# Substitutions in a minibinder against a PaaI family thioesterase

The target was a PaaI family thioesterase from Eubacteriales: MERGCEMEREIKEHKVAEQIPWRETCFGCNDGVSEGVGMRAYVTDDGYVVGLCRAKTEHQGFPDTVHGGIIATYFDEVLWHATRIGDSETIAMTVEIKVTYLRPVGIGQELRIVAGPARVEGRHIYVDGFLLLEDGQTAAKALAHYIALRPENGLNQTETCRVKHPQTSGPETVRF

The starting design was a minibinder of 64 residues: EELFELEKGNKSLRIFPSVFDPKKLRVVVKRKTKGKLDMYVKEVDLNDEKDREELIELIREVLQ

Co-folded model of the target and the binder:
């Protein structure tokens, strides 16, 4: 069932419920890593995960345009957090991320990456997402596939992604 | 734009339109526990019998 008006979604205000903690050594989320993406992720009160970041000059591929691999990192960082809503006991490992690039992403843009609900089938987890430019246009979409691992399968609970709380308050709302 | 809200004790259930699928409702269940956000999110298609049964069970769970 493919509708021709998917790209005509009405932008709405979503209230931020909390900010997701970030790891000190994470390339995607720790803004203390100078070459990192600097993604800040939030959970809205209606249950979405939203990532906010500014497209850095260091991440360009073509002149003034974010490298496609960096865009995949944006999705990998944000969509993964959707697997943690309601389940802080397992670890989700990325199996595949499919990115569809629709528009170039300009350097310096303030970006919003929105993750849909995790869809669980046994140990498999699927998350859809989209990337919005400052003007609200969708620049890319993604579908992520994860597999859930339990701590008794050789992974340690202490390796969760919750390591620090943010130093400053984030926005009260996000539009998408 | 919240469509429905139910609260009892330390639990709540709220329903929203889905951003990703206009045919679905987004159901958000929260449980306040010590120092942690305990949130469960499910998208429900009311035309799907399994989804309807799950929504009914979530409502019962909140009312307990």

The site on the target combined several kinds of surface. Strand residues Y48, V114, A115, D128, G129 and F130, together with G116, P117 and F176, formed a largely nonpolar patch. Beside it lay an acidic turn, D45–D46, leading into G47, while V43, I85, G86, K12 and E18 offered further contacts. The binder met this surface with strands 2, 3 and 4 and several loop residues.

All structures and effects on binding described here were computed, and none was measured. Each variant was made from the running best and compared with it. Target residues are identified as such below; all others belong to the binder.

## The loop after strand 2

The substitution V19P made predicted binding much weaker than in the starting design. V19, in the loop after strand 2, had rested against target Y48, F130 and F176 and formed a backbone hydrogen bond with that tyrosine. With proline, no reliable binding arrangement emerged. Proline lacks an amide hydrogen and restricts the backbone, so it may have disrupted the hydrogen bond or the shape of the loop. Valine was retained.

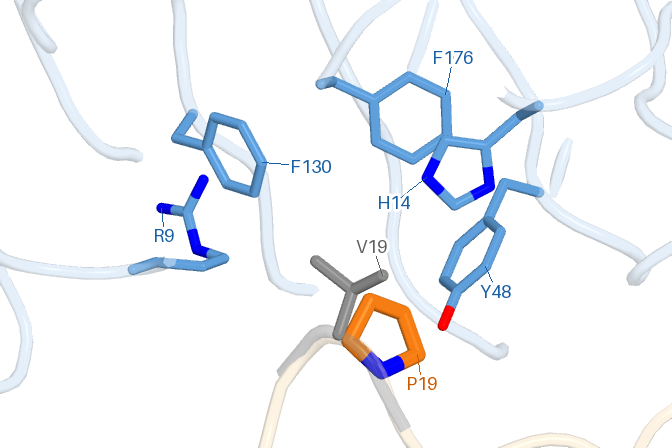
V19P is laid onto the earlier pose, with the old side chain gray, the new one orange, and target residues including Y48, F130 and F176 blue. Here and below, any dashes link polar atoms that lie close in one sampled model; the text counts only contacts that most of the models share.

With V19I+L37E, predicted affinity was about the same. I19 preserved the backbone hydrogen bond and the contacts with all three aromatic residues, as might be expected of another nonpolar, β-branched side chain. In a separate loop, L37 had lain against target E18, whereas E37 found no lasting partner. That contact appeared dispensable, at least in this combination. The starting design remained the running best.

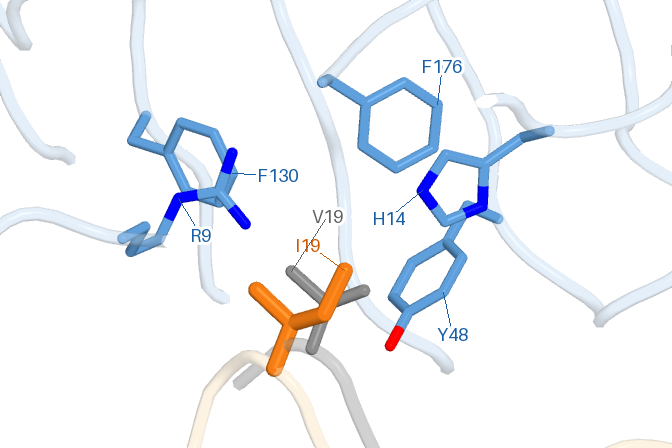
V19I is shown with target R9, H14, Y48, F130 and F176.

## Strands 3 and 4 near target G47

The variant K30R+V41A outperformed the starting design in silico and became the running best. On strand 3, K30 had grazed target D45, and R30 instead grazed target A17. On strand 4, V41 had pressed against target G47, while the smaller A41 only brushed target G47 and I85. Elsewhere, F16 gained contact with target D45, and F20 with target P117. Removing bulk opposite the glycine may have let the binder settle more closely, although the contributions of the two substitutions were not separated.

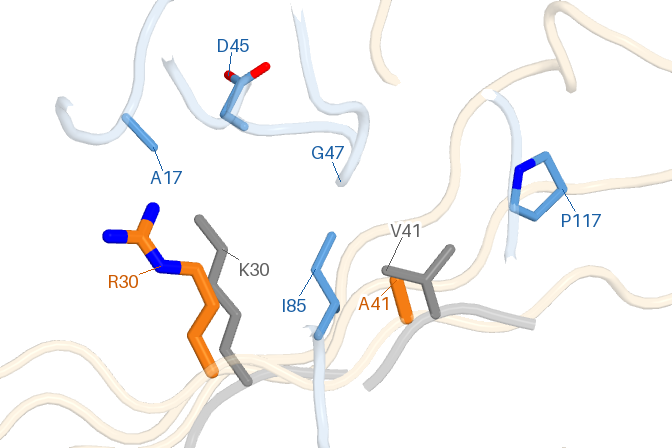
K30R+V41A is shown with target A17, D45, G47, I85 and P117.

Next, A41R gave much lower predicted affinity and was discarded. Where alanine had made only light contact, arginine lay against target G47 and I85 and hydrogen-bonded to the backbone of target G47 and A82. R30, K36 and L37 also gained interactions with target E18. However, E1 lost its salt bridge to target K12, and M39 lost its backbone-to-backbone hydrogen bond with target G86. The long side chain probably shifted the binder, creating new contacts at the expense of more useful ones.

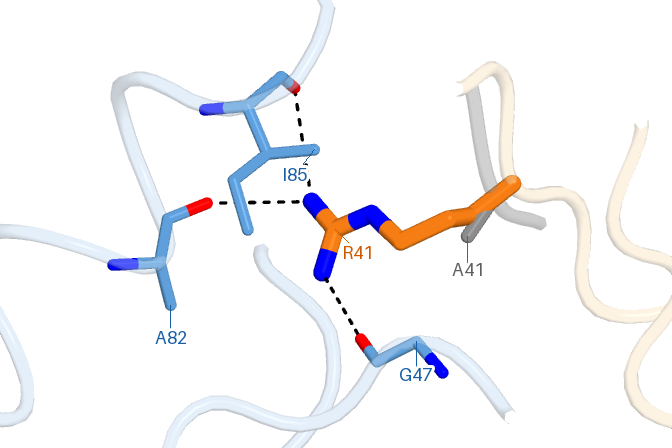
A41R is shown with target G47, A82 and I85.

## Strand 2, its loop and the N terminus

On strand 2, R14Y was predicted to be damaging. R14 had lain against target D45 and formed a salt bridge with it, but Y14 made no persistent contact with the target. Tyrosine has neither the positive charge nor the flexibility of arginine, which probably made it a poor partner for the acidic turn. The running best kept R14.

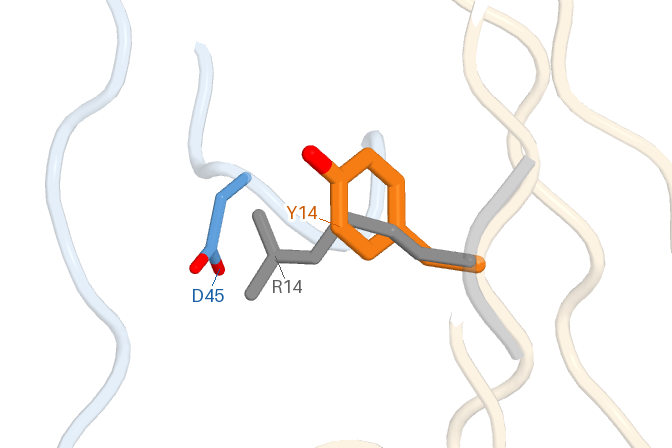
R14Y is shown with target D45.

The pair R14I+F20N made predicted binding much weaker and was also set aside. The binder could no longer be placed on the target with confidence. Isoleucine could not replace the salt bridge to target D45, and asparagine put a small polar amide where the loop residue F20 had spread across target Y48, V114, A115, G116, P117, D128 and F130. Since losing the salt bridge in R14Y had cost less, removal of the phenyl ring plausibly added to the damage, though F20N was not tested alone.

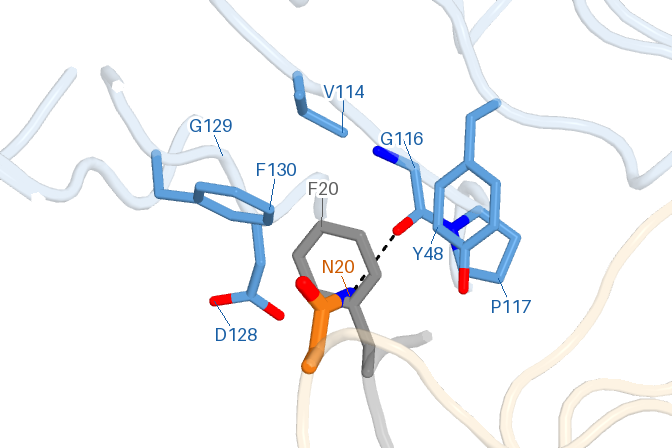
F20N is shown with target residues including Y48, V114, G116 and F130.

At the N terminus, E1Q was predicted to be tolerated, with little change either way. Glutamine stayed against target K12 and exchanged the salt bridge for a hydrogen bond, while Y40 gained contact with target G86. A neutral polar partner for the lysine therefore seemed sufficient. The substitution was not carried forward.

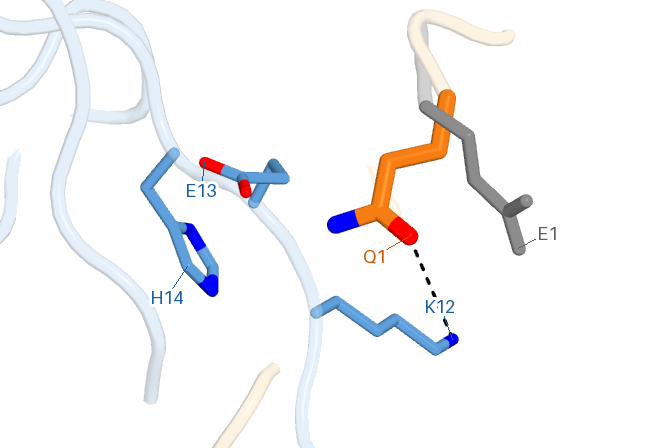
E1Q is shown with target K12, E13 and H14.

## Around the target's acidic turn and Y48

With V28D+R30V, both on strand 3, the modelled interface deteriorated sharply. V28 had rested on target D46, and R30 had lightly touched target A17. In the variant the binder adopted a different pose, with D28 in a salt bridge to target R119 and V30 lacking a regular partner. Repulsion between the new carboxylate and the acidic turn, perhaps compounded by the loss of a positive charge, could explain the move. Neither substitution was kept.

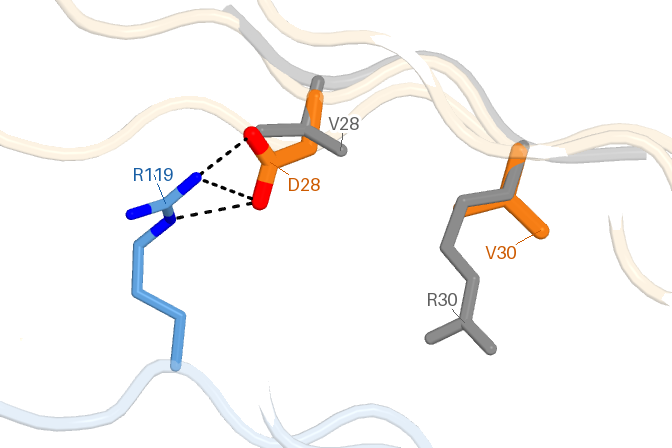
V28D+R30V is shown with target R119, with the old binder laid onto the new pose.

For V19T+E43Q, predicted affinity was much lower, and the running best stood. Previously V19 had contacted target R9, Y48, F130 and F176, and E43 on strand 4 had lain against target P117; the variant gave no dependable model of the complex. Threonine resembles valine in shape but brings a hydroxyl into largely aromatic surroundings. A need for nonpolar character would fit the tolerance of isoleucine here, but the loss of charge at position 43 may also have mattered.

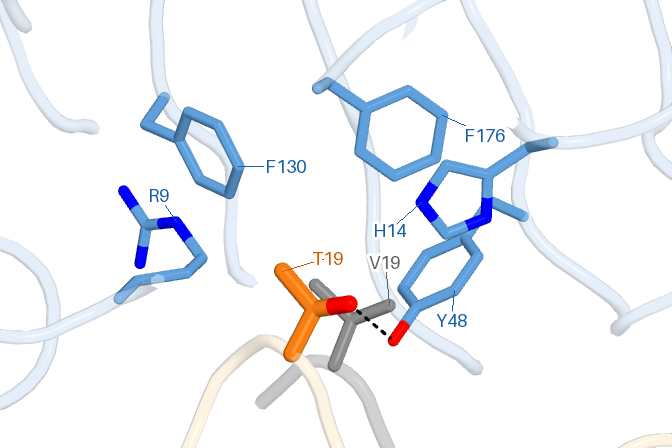
V19T is shown with target R9, H14, Y48, F130 and F176.

The strand 3 substitution R26T was predicted to be advantageous and joined K30R+V41A in the running best. R26 had hydrogen-bonded to the backbone of target D46 and G47 and lain against target Y48 and P117. T26 concentrated on target Y48, both touching it and forming a hydrogen bond. A41 now sat firmly against target G47 and P117, while F16 gave up target D45 and F20 gave up target P117. The shorter side chain may have allowed the neighbouring strand to approach while supplying a suitable polar partner for the tyrosine.

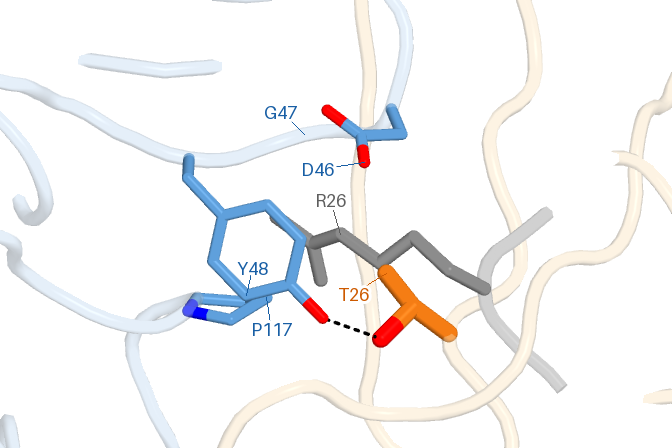
R26T is shown with target D46, G47, Y48 and P117.

On this background, V28F+R30K underperformed by a wide margin in silico and was dropped. V28 had contacted target D46, and R30 had skimmed target A17 and D45, but the variant's placement was too uncertain to assign contacts. Lysine at position 30 had been compatible with the starting interface, so suspicion fell mainly on phenylalanine, whose ring may have been too large for the space beside the turn.

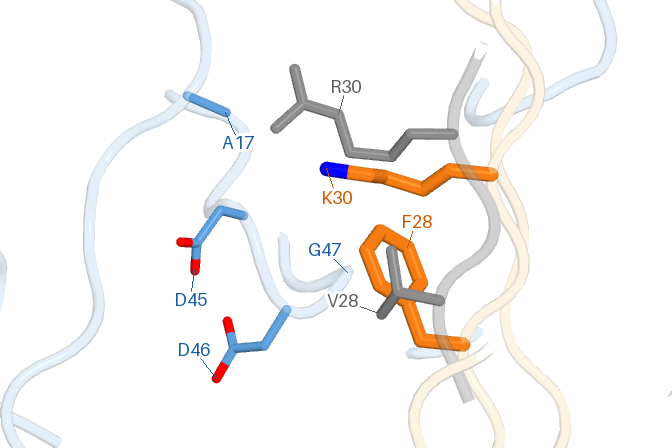
V28F+R30K is shown with target A17, D45, D46 and G47.

## Strand 4 and the nonpolar surfaces

With Y40R+K42M, predicted binding was stronger, and both substitutions entered the running best. These strand 4 positions made only glancing contacts. Y40 had brushed target I85, and R40 brushed target I85 and G86; position 42 just reached target P117 before and after. The contacts did not explain the gain, and neither substitution was tested alone.

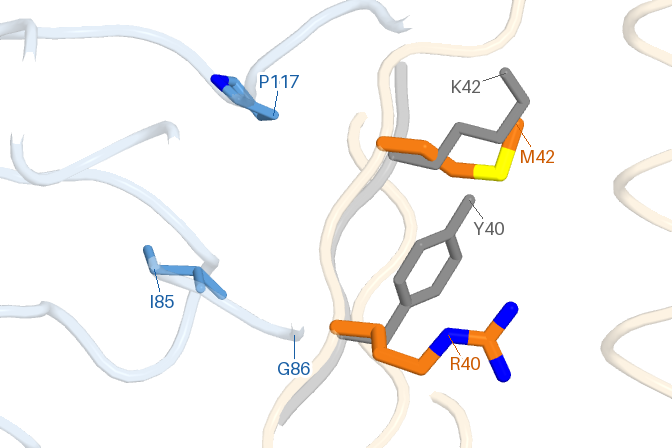
Y40R+K42M is shown with target I85, G86 and P117.

The combination V28Q+A41I was predicted to be severely damaging and was not retained. V28 had fitted against target D46, and A41 against target G47 and P117. Enlarging both left no trustworthy pose. Crowding around the turn was a reasonable inference, consistent with the earlier variants containing F28 or R41, although the polarity of glutamine could also have contributed.

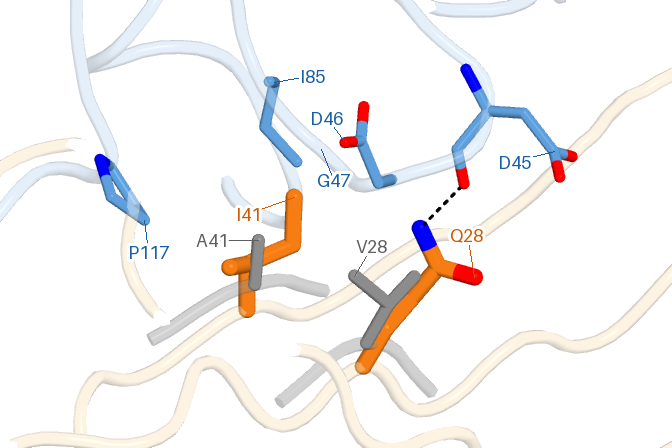
V28Q+A41I is shown with target D45, D46, G47, I85 and P117.

After F20W+M39N, predicted affinity was far lower, so the running best was unchanged. W20 hydrogen-bonded to the backbone of target G116 and still covered target D128, G129 and F130, but lost the packing that F20 had made with target Y48, V114, A115 and G116. On strand 4, N39 preserved the backbone hydrogen bond to target G86 but lost methionine's contacts with target V43, D45 and I85. L37 also left target E18 and V43, while F16 regained target D45. Hydrogen bonding apparently failed to offset the lost packing, though the cost could not be assigned to either position alone.

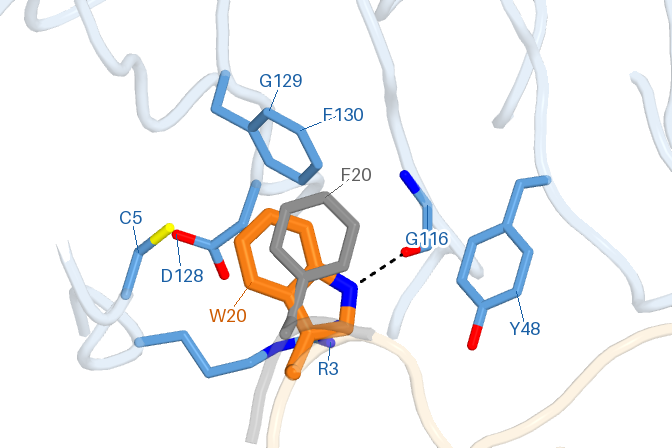
F20W is shown with target residues including Y48, G116, D128, G129 and F130.

## The charged contacts and nearby positions

On strand 2, F16Y+P17R left predicted binding essentially unchanged and was not adopted. Y16 rested on target D46 as phenylalanine had, and position 17 remained at the fringe of target Y48. The salt bridge to target D45 passed from R14 to R30, suggesting that either arginine could serve this aspartate in a suitable context.

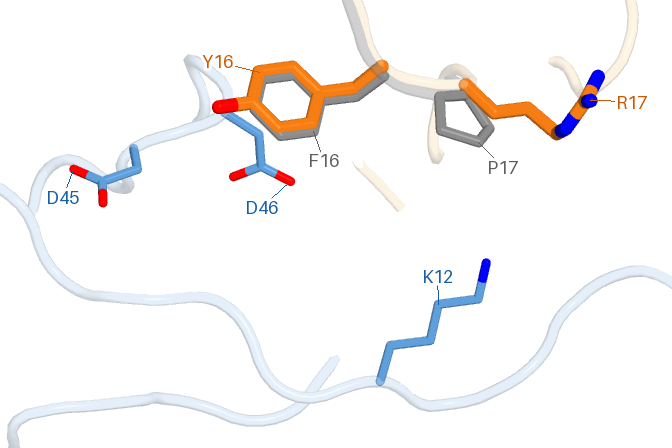
F16Y+P17R is shown with target K12, D45 and D46.

The variant E1D+P22L underperformed the running best in silico and was discarded. D1 maintained the salt bridge to target K12. The loop residue P22 had made no sustained target contact, and L22 only grazed target M7 and E8. These contacts offered no clear explanation; the shorter acidic side chain or the loss of proline's rigidity might have been responsible.

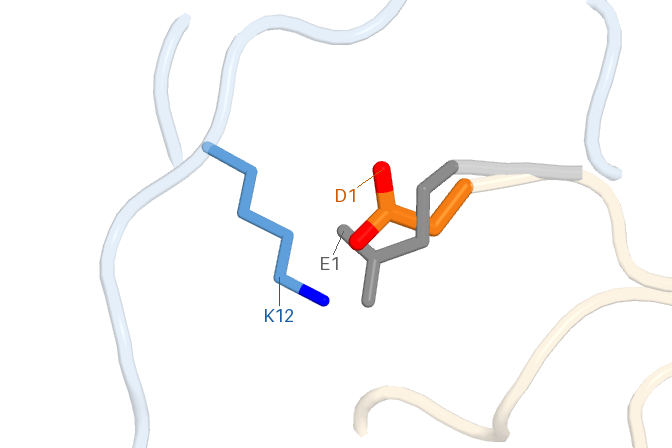
E1D is shown with target K12.

With R14K+P22L, the modelled interface deteriorated greatly, and neither substitution was kept. L22 again grazed target M7 and E8. K14, despite its positive charge, lost the salt bridge to target D45 and found no other stable contact, and M39 also parted from that aspartate. Because this variant fared worse than the other containing P22L, lysine probably carried a cost of its own. It may have lacked the reach and hydrogen-bonding geometry of arginine's guanidinium group.

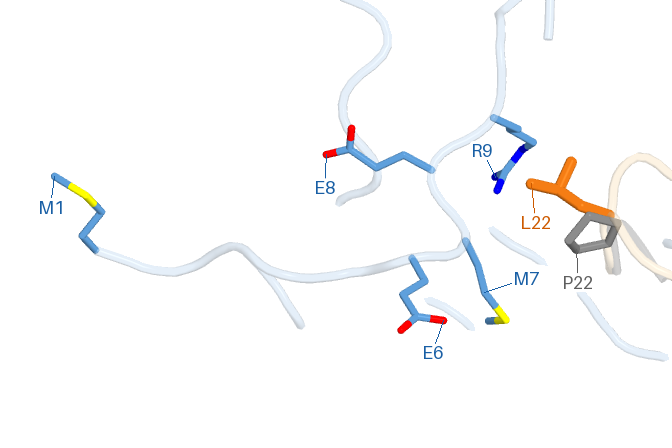
P22L is shown with target M1, E6, M7, E8 and R9.

## The interface as a whole

The overall best design carried R26T+K30R+Y40R+V41A+K42M: EELFELEKGNKSLRIFPSVFDPKKLTVVVRRKTKGKLDMRAMEVDLNDEKDREELIELIREVLQ

Its predicted binding was much stronger than that of the starting design, and its interface was modelled with confidence.

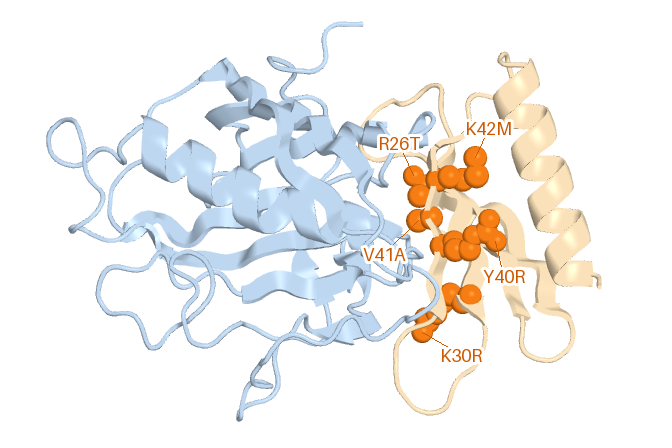
The final complex is shown with the target pale blue, the binder pale orange, and side chains that differ from the start as orange spheres.

The predictions favored a binder that covered the target's Y48 and F130 patch with nonpolar loop residues: valine or isoleucine at position 19 and phenylalanine at 20. They also favored methionine at 39, with its side chain against target V43 and I85 and its backbone bonded to target G86. Between these contacts, compact side chains fared best: threonine at 26 to hydrogen-bond with target Y48, valine at 28 against target D46, and alanine at 41 against target G47 and P117. Arginine at 14 was the preferred partner for target D45, whereas either glutamate or glutamine at 1 suited target K12. R30, R40 and M42, like A41, arrived in favorable pairs, so their individual value remained uncertain.

The predictions argued against proline at 19, arginine at 41 and tyrosine at 14. With less certainty, because the evidence came from paired substitutions, they also disfavored polar residues at 19, 20 or 39, tryptophan at 20, acidic or larger residues at 28, isoleucine at 41, lysine or isoleucine at 14, and leucine in place of P22. Overall, they favored close nonpolar packing, an arginine within reach of the target's acidic turn, and little bulk directly opposite that turn.